Minibinder variants against a Sphingobacterium response regulatory domain-containing protein

The binder covers one face of a helix in the target, a response regulatory domain-containing protein from Sphingobacterium, along with nearby loop residues and a lysine on a neighbouring helix. The surface combines nonpolar side chains with a few polar and positively charged ones. The sequence shown may be a single domain of the protein, and the binder is a helical minibinder of 72 residues.

Target sequence: MTPETKRTIILIDDNAILRTIFAHMLQGFTEYEIDFHSFQNALDALDFLDNNDLSQSLMPAILFVDINMPFMTGWELMDVLENRTDFIKQTNIFIVSSSTSKNDQEQLANYPFISGFILKPFGKESIYEILKKPD

Starting binder sequence: SRDEKIIGIEIKLIKLLKKVIERNEPMSEAQVQNLIDFIEDVREESDNEEILGNIPEIAELVQIIKERMAQQ

Backbone model:
Amino acid sequence: MTPETKRTIILIDDNAILRTIFAHMLQGFTEYEIDFHSFQNALDALDFLDNNDLSQSLMPAILFVDINMPFMTGWELMDVLENRTDFIKQTNIFIVSSSTSKNDQEQLANYPFISGFILKPFGKESIYEILKKPD
Amino acid sequence: SRDEKIIGIEIKLIKLLKKVIERNEPMSEAQVQNLIDFIEDVREESDNEEILGNIPEIAELVQIIKERMAQQ
Repeated sequence: MTPETKRTIILIDDNAILRTIFAHMLQGFTEYEIDFHSFQNALDALDFLDNNDLSQSLMPAILFVDINMPFMTGWELMDVLENRTDFIKQTNIFIVSSSTSKNDQEQLANYPFISGFILKPFGKESIYEILKKPD
Repeated sequence: SRDEKIIGIEIKLIKLLKKVIERNEPMSEAQVQNLIDFIEDVREESDNEEILGNIPEIAELVQIIKERMAQQ
């Protein structure tokens, strides 16, 4: 197996402090090199994915998505992504939330391609566990 | 370099925390815990004097925010 030089990790969350702390958590991870990008909303993230790849397929290894965001919620982003078959096969998607609501639990059943659900605050150990998982 | 990235993170964090205080914005207990964890991680992991030198200011700003939360 040819080693990869970097793996792409994306965080979408409208909280700038959280995006900044998350970037720091990733600096301590040493098992592989990380190409980290974070976005304040789903539209900016989609624009990055669609425009930053002449080959049409910038596929992150892991996508972390907050539920409550302006313009497009995390669930609305899942509606956009569910028809991108190659993306959902190659990307481990994690929904992140400040609390567990009945509605969020019910919504999770609608998207079987979602790899998991994470309760805020992000624990460094929990994030590293996710980063260590094979493709 | 990794140290340069951490210094940049610290500078950005100081600016963001000052805006939270200036605008009297609410902060969740989860956000405060992440900031405390950040401070402890830097103290444990770094021996870079510039990195460690920024921590007292971050801690002071977090303490101001915590005190305001307790008054609400």

Every structure and every effect on binding described here is predicted by computation, and none is measured.

In the starting design, the binder's first helix lays K5, I9, K12, L13 and L16 along a strip formed by target A16, I17, T20, A23, H24 and Q27. Its second helix reaches target I17, I21 and H24, the loop residues N15, P121 and F122, and the charge of K124. Each step makes one or two replacements in the baseline, meaning the best design so far, and is compared with it. Replacements are always in the binder.

1. K12Y replaces a first-helix lysine that rests against target T20. The predicted binding is much weaker than the baseline's, so the lysine stays. The variant cannot be placed reliably on the target, which leaves no new contacts to examine. One possible reason is that a slim, flexible lysine can lie along the threonine in a way that a rigid ring cannot.

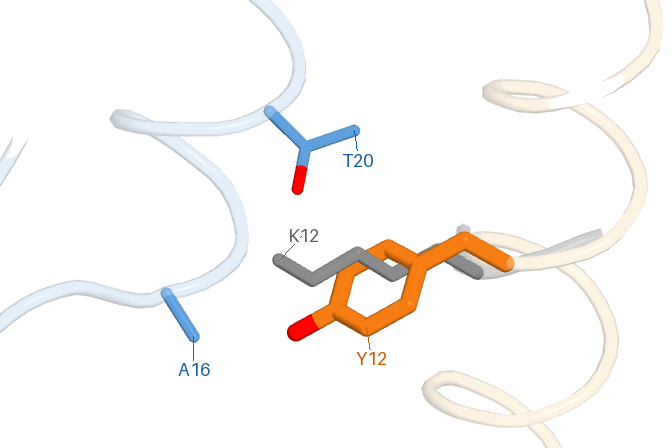
K12Y beside target A16 and T20, with the old side chain in gray, the new one in orange and target residues in blue. Throughout, dashed lines are the polar contacts of just the one model drawn; a bond that most other predictions lack is treated as absent in the text.

2. K5R+E45R changes a first-helix lysine lying against target Q27 and a second-helix glutamate that forms a salt bridge with target K124. If this pair is tested, it is expected to come out behind the baseline, and it is not carried forward. Binder R5 makes a hydrogen bond to Q27, while binder R45 brings its positive charge up against K124. Turning an attraction into a repulsion is a plausible cause, although the effects of the two replacements are not separated.

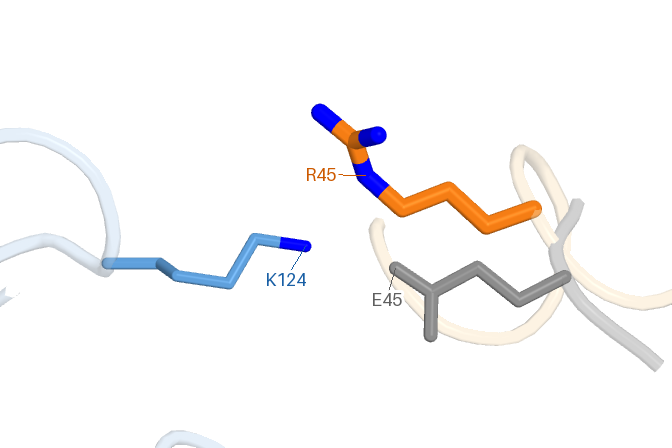
E45R shown with target K124.

3. I9K replaces a first-helix isoleucine seated among target T20, A23 and H24. Against the baseline, it likely loses heavily on predicted binding, and the isoleucine is retained. The modelled complex is too uncertain to show where the lysine goes. This position probably needs a nonpolar side chain, because a charge enclosed between the helices would give up water with no acidic partner among those target residues.

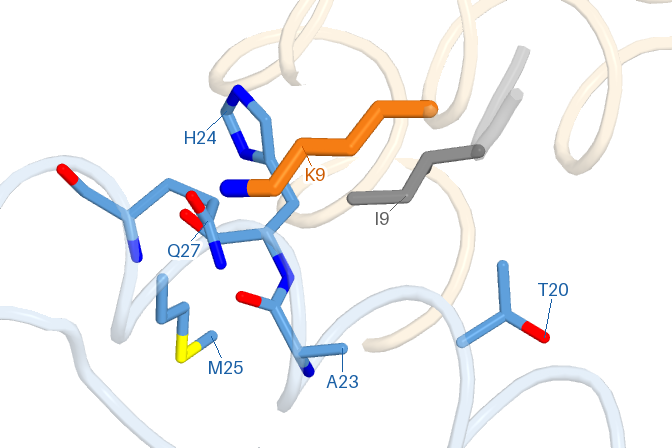
I9K, laid onto the earlier design's pose, with target T20, A23, H24, M25 and Q27.

4. A30R puts arginine in place of a second-helix alanine that touches target P121. The prediction is for weakened binding, and the baseline stands. Binder R30 still meets the proline, but binder N34, a turn along the helix, loses both its contact with target I21 and its hydrogen bond to the backbone of target F122. The larger side chain may nudge this part of the helix away from the target loop.

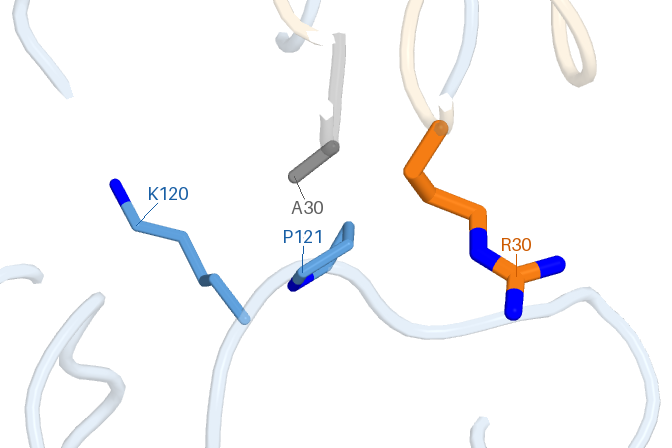
A30R next to target K120 and P121.

5. L16V shortens a first-helix leucine that covers target A16 and I17. If tested, it is predicted to fall far behind the baseline, so it is dropped. No dependable bound arrangement emerges. Valine is also nonpolar, but it branches closer to the backbone and is less suited to a helix, so it may cover this patch less well.

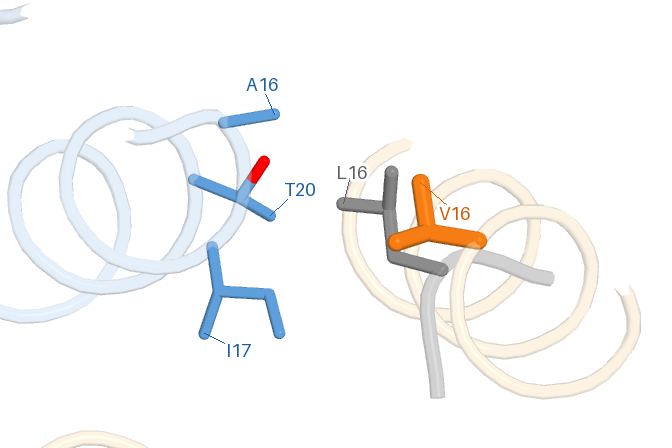
L16V with target A16, I17 and T20.

6. I6R+F38G replaces a first-helix isoleucine that only grazes target H24 and a second-helix phenylalanine that lies against the same histidine. Against the baseline, the pair likely loses by a wide margin in predicted binding, and neither replacement is kept. The variant's position on the target is unresolved. Glycine removes an aromatic surface and tends to loosen a helix, while arginine adds bulk and charge nearby, so either or both could be responsible.

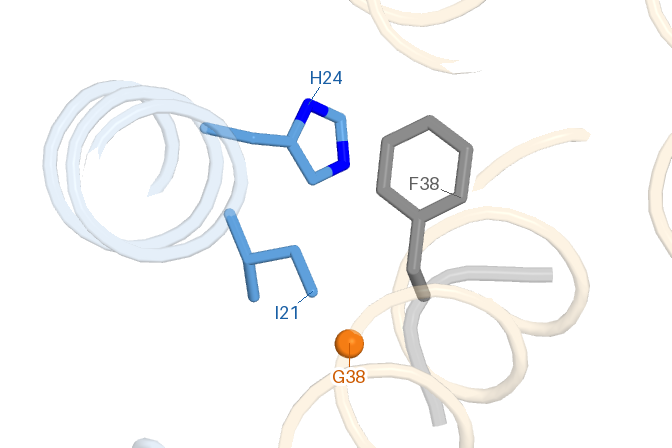
F38G facing target I21 and H24.

7. L16V+N34W again shortens the leucine over target A16 and I17, and also replaces a second-helix asparagine that touches target I21 and hydrogen bonds to the backbone of target F122. Computed binding is weakened relative to the baseline, which stays in place. Binder V16 keeps the leucine's partners, and W34 spreads over target L18, I21 and P121 while retaining the backbone bond. Binder L13 and F38 gain contact with target I21, and binder M27 with target I17. The loss is smaller than with L16V alone, suggesting that the broad tryptophan ring partly compensates for the valine. Its effect alongside leucine at position 16 is untested.

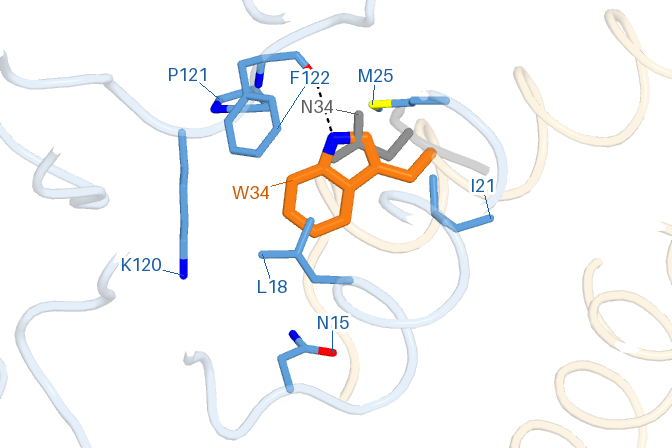
N34W among target residues including L18, I21, P121 and F122.

8. L16M exchanges the same leucine, over target A16 and I17, for methionine. In a test it is expected to trail the baseline, so leucine remains. Binder M16 reaches both partners, and contacts appear from binder I6 to target H24 and Q27 and from binder Q33 to target P121. These additions do not explain the loss. Methionine may do better than valine because it has more reach, yet fall short of leucine because its flexible chain is harder to hold in place.

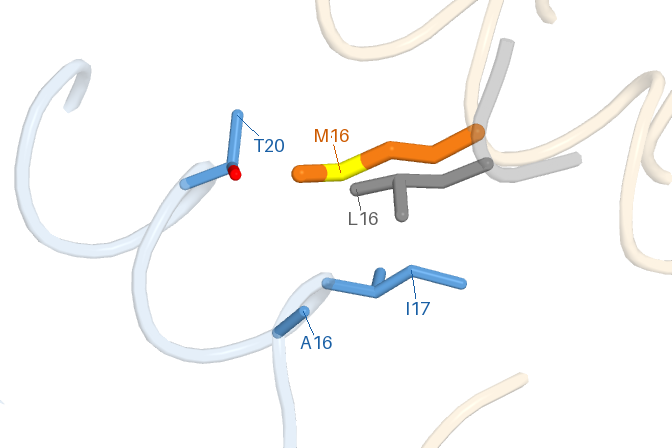
L16M beside target A16, I17 and T20.

9. K5Q+I11L changes two first-helix residues, the lysine against target Q27 and an isoleucine with no consistent target contact. Against the baseline, the pair likely wins on predicted binding, and both replacements enter the new baseline. Binder Q5 still lies against Q27, and L11 stays out of the interface, so the contacts offer no clear explanation. A neutral amide may suit the target glutamine, or leucine may steady the binder's helix, but neither can be credited alone.

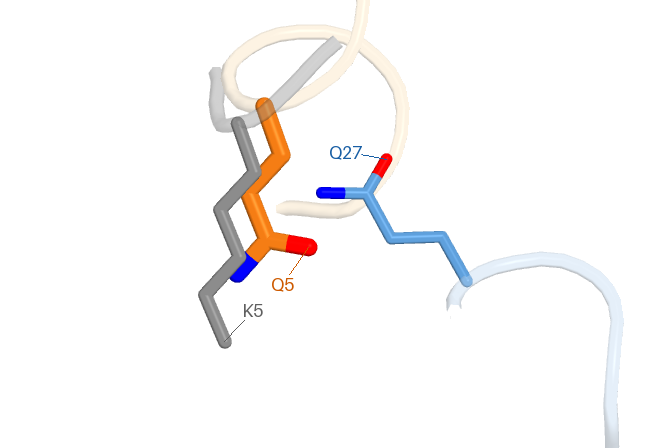
K5Q shown with target Q27.

10. Q5K+E25L restores lysine at the position beside target Q27 and replaces a binder loop glutamate that has no lasting contact with the target. The computed result is greatly weakened binding, and the baseline keeps Q5 and E25. The variant has no trustworthy placement on the target. Since the starting design docks with K5, a nonpolar residue in a probably exposed loop is a reasonable suspect, but E25L is not tried by itself.

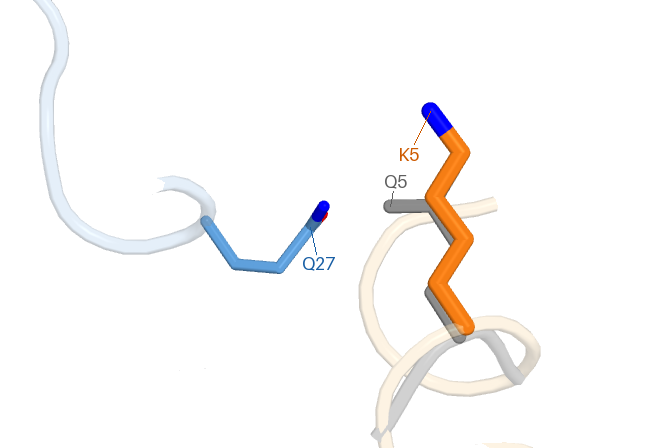
Q5K shown with target Q27.

11. L17G+L35F replaces a first-helix leucine that just brushes target I17 and a second-helix leucine that sits on target I17 and I21. If the pair is tested, it is predicted to come out far behind the baseline, and it is set aside. Its contacts cannot be read with any confidence. Glycine may remove support within the binder, and phenylalanine may be too bulky against the two isoleucines, but the result does not distinguish these possibilities.

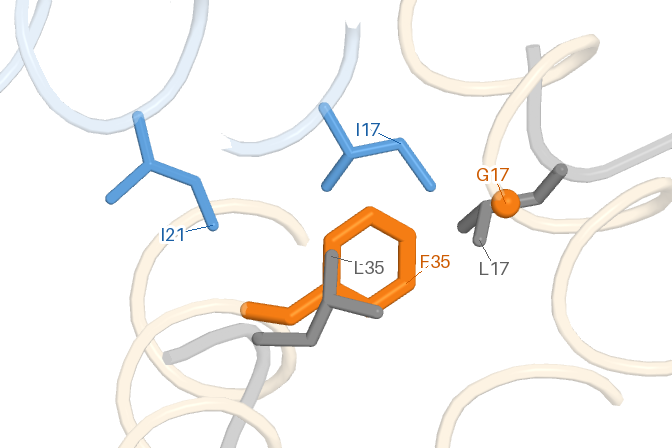
L17G+L35F near target I17 and I21.

12. L16D puts an acidic side chain in place of the leucine covering target A16 and I17. Against the baseline, it likely suffers a large loss in predicted binding and is not adopted. Binder D16 touches I17 but no longer A16, and binder K12 loses its contact with target T20. A short, charged group appears poorly matched to this nonpolar patch. Together with valine and methionine, it suggests that both leucine's shape and its nonpolar character matter here.

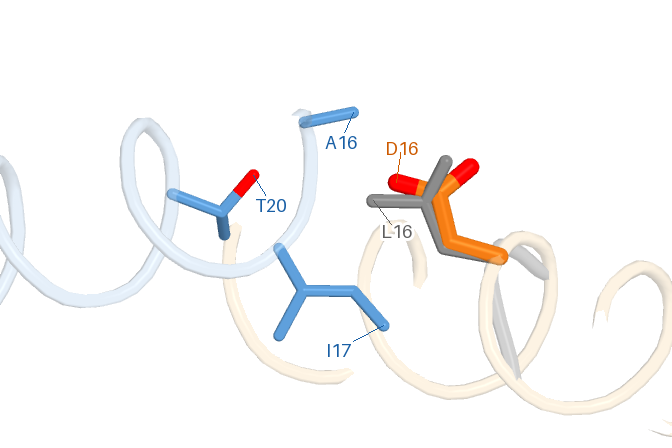
L16D with target A16, I17 and T20.

13. R2Y replaces an arginine near the start of the first helix, which in this baseline only skims target Q27 and G28. Modelled binding is weakened, so the arginine stays. Binder Y2 makes fuller contact with Q27, which does not account for the decline. A flexible, charged residue may simply be better suited than an aromatic ring to this edge of the interface.

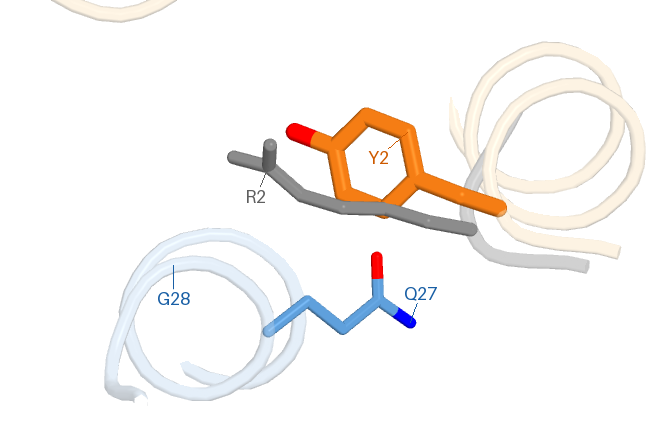
R2Y beside target Q27 and G28.

14. K12H places histidine where the binder's lysine rests on target T20. If tested, it is expected to finish far behind the baseline, and it is not kept. Binder H12 still meets the threonine, and binder I9 picks up a contact with target A23, so the contacts leave the large loss unexplained. With tyrosine also faring badly, the position seems to favor lysine's flexibility or positive charge over a ring.

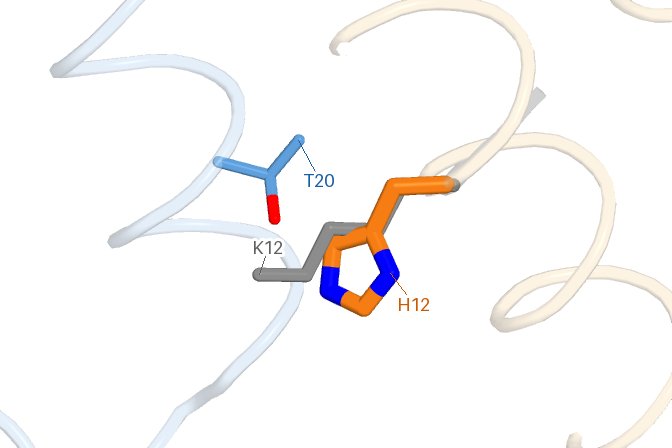
K12H next to target T20.

15. P56D replaces a proline in the binder's third helix that makes no regular contact with the target. Against the baseline, it likely wins on computed binding and is carried forward with K5Q+I11L. Binder D56 also stays clear of the target. Elsewhere, binder I9 gains contact with target Q27, and the salt bridge from binder E45 to target K124 disappears. The benefit is probably indirect: proline cannot donate a backbone hydrogen bond, so removing it may allow a more regular helix behind the binding face.

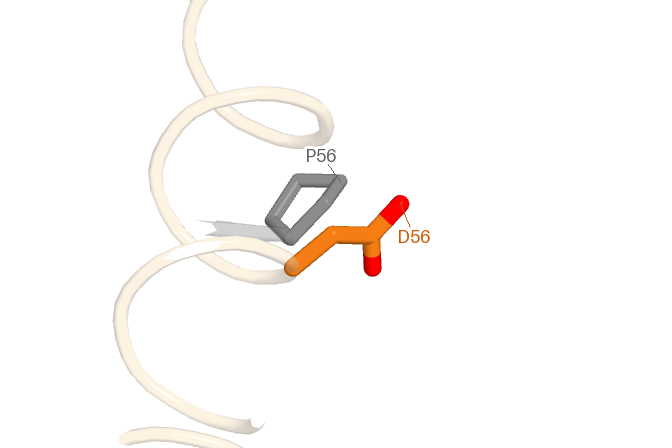
P56D, with no target residue near enough to be drawn.

16. Q5M+A30K replaces the glutamine beside target Q27 and the alanine that now touches target K120 and P121. The prediction is for binding much weaker than the baseline's, and both replacements are discarded. No reliable picture of the complex is available. Lysine at position 30 could crowd the target loop and repel K120, in keeping with the result for A30R, but the methionine may contribute as well.

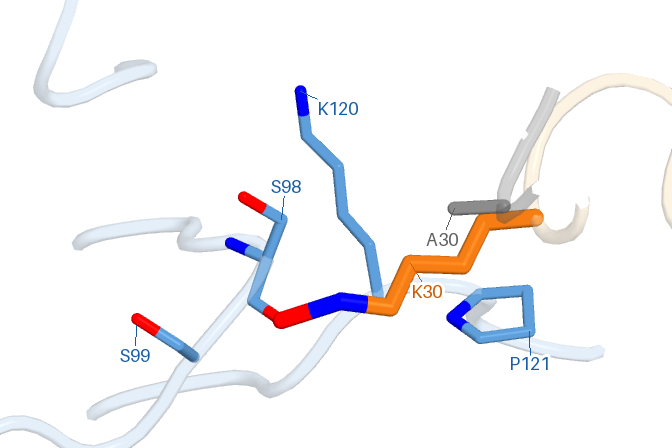
A30K with target S98, S99, K120 and P121.

17. L13T changes a first-helix leucine that in this baseline nestles among target I17, T20 and I21. In a test it is predicted to land far behind the baseline, so leucine is retained. Binder T13 keeps only a glancing contact with target T20. New contacts from binder N34 to target P121 and from binder F38 to target I21 do not make up the difference. The shorter, more polar threonine probably leaves the nonpolar middle of the interface underfilled.

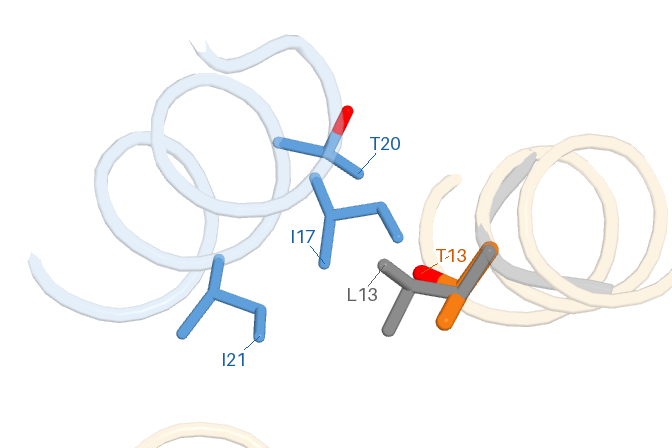
L13T facing target I17, T20 and I21.

18. Q31T replaces a second-helix glutamine that lies against target N15 and hydrogen bonds to it. Against the baseline, it likely wins on predicted binding, and it joins the replacements carried forward. Binder T31 retains a hydrogen bond to N15 and also touches target I17 and L18, while binder N34 gains contact with target L18, P121 and F122. Threonine offers both a hydroxyl and a methyl group, which suits a boundary between polar and nonpolar surface. Its small size may also let the helix settle closer.

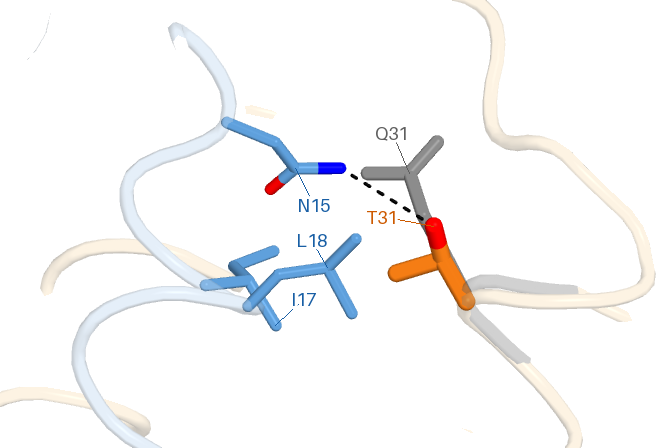
Q31T beside target N15, I17 and L18.

19. N34Y+F38S replaces the asparagine that meets target L18, I21, P121 and F122 and bonds to the F122 backbone, together with the phenylalanine on target H24. Computed binding is greatly weakened, and the baseline is unchanged. Binder Y34 keeps the same neighbours without the hydrogen bond, and S38 hardly reaches target I21 and H24. Binder I9, L13 and A30 lose contact with target T20, I21 and K120, respectively. At the edges, binder I6 meets target Q27, binder D41 rests against target K124, and binder E45 regains its salt bridge. The missing backbone bond, the missing ring at position 38, or both may loosen the middle of the interface.

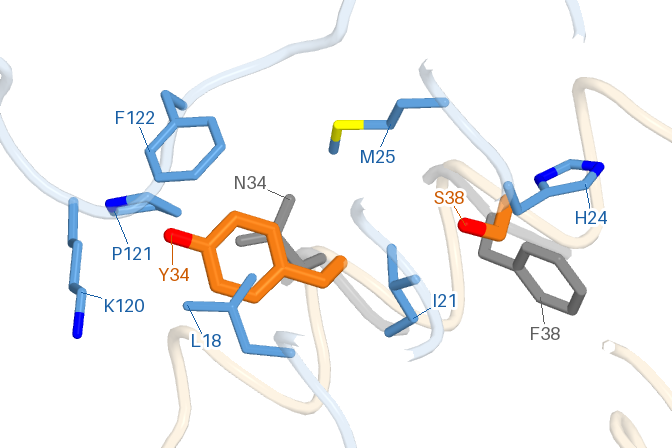
N34Y+F38S among target residues including L18, I21, H24, P121 and F122.

The best design overall is the one from step 18, carrying K5Q+I11L+Q31T+P56D. It is predicted to bind far better than the starting design, and its interface is modelled with confidence.

Final binder sequence: SRDEQIIGIELKLIKLLKKVIERNEPMSEATVQNLIDFIEDVREESDNEEILGNIDEIAELVQIIKERMAQQ

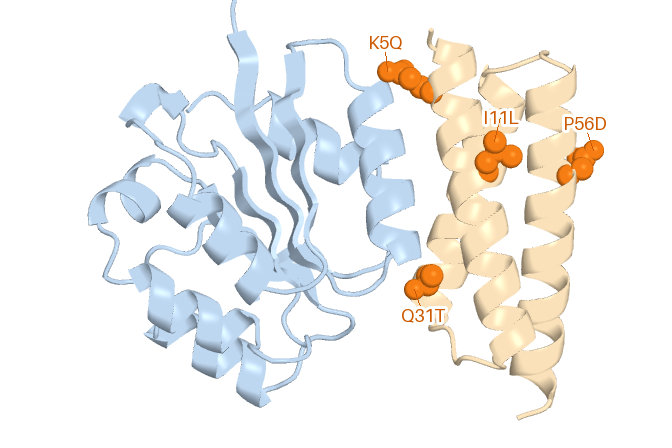
The whole final complex, with the target in pale blue, the binder in pale orange and the side chains that differ from the start as orange spheres.

Against this target, the predictions favor a nonpolar face shared between two binder helices. On the first, I9 covers target T20 and H24, L13 fits among target I17, T20 and I21, and L16 covers target A16 and I17, where leucine outranks every alternative tried. Beside them, binder K12 is preferred to either ring tried against target T20. On the second helix, L35 meets target I17 and I21, and F38 meets target H24, although the case for keeping these two rests on paired replacements.

Toward the target's loops, the predictions favor compact binder side chains: alanine at 30 against K120 and P121, threonine at 31 bonding to N15 while touching I17 and L18, and a residue at 34 that can bond to the F122 backbone. Asparagine fills that last role in the best design, and tryptophan can also make the bond. Around the rim, binder Q5 meets target Q27, Q33 meets target P121, and the acidic D41 pairs with target K124. Away from the interface, aspartate is favored over proline at binder position 56.

The predictions argue against putting charge at binder positions 9 and 16, shortening the leucines at 13 and 16, and placing long, positive side chains near target K120 and, less certainly, K124. They also caution against counting on extra contacts at the rim, since several variants gain them and still rank lower.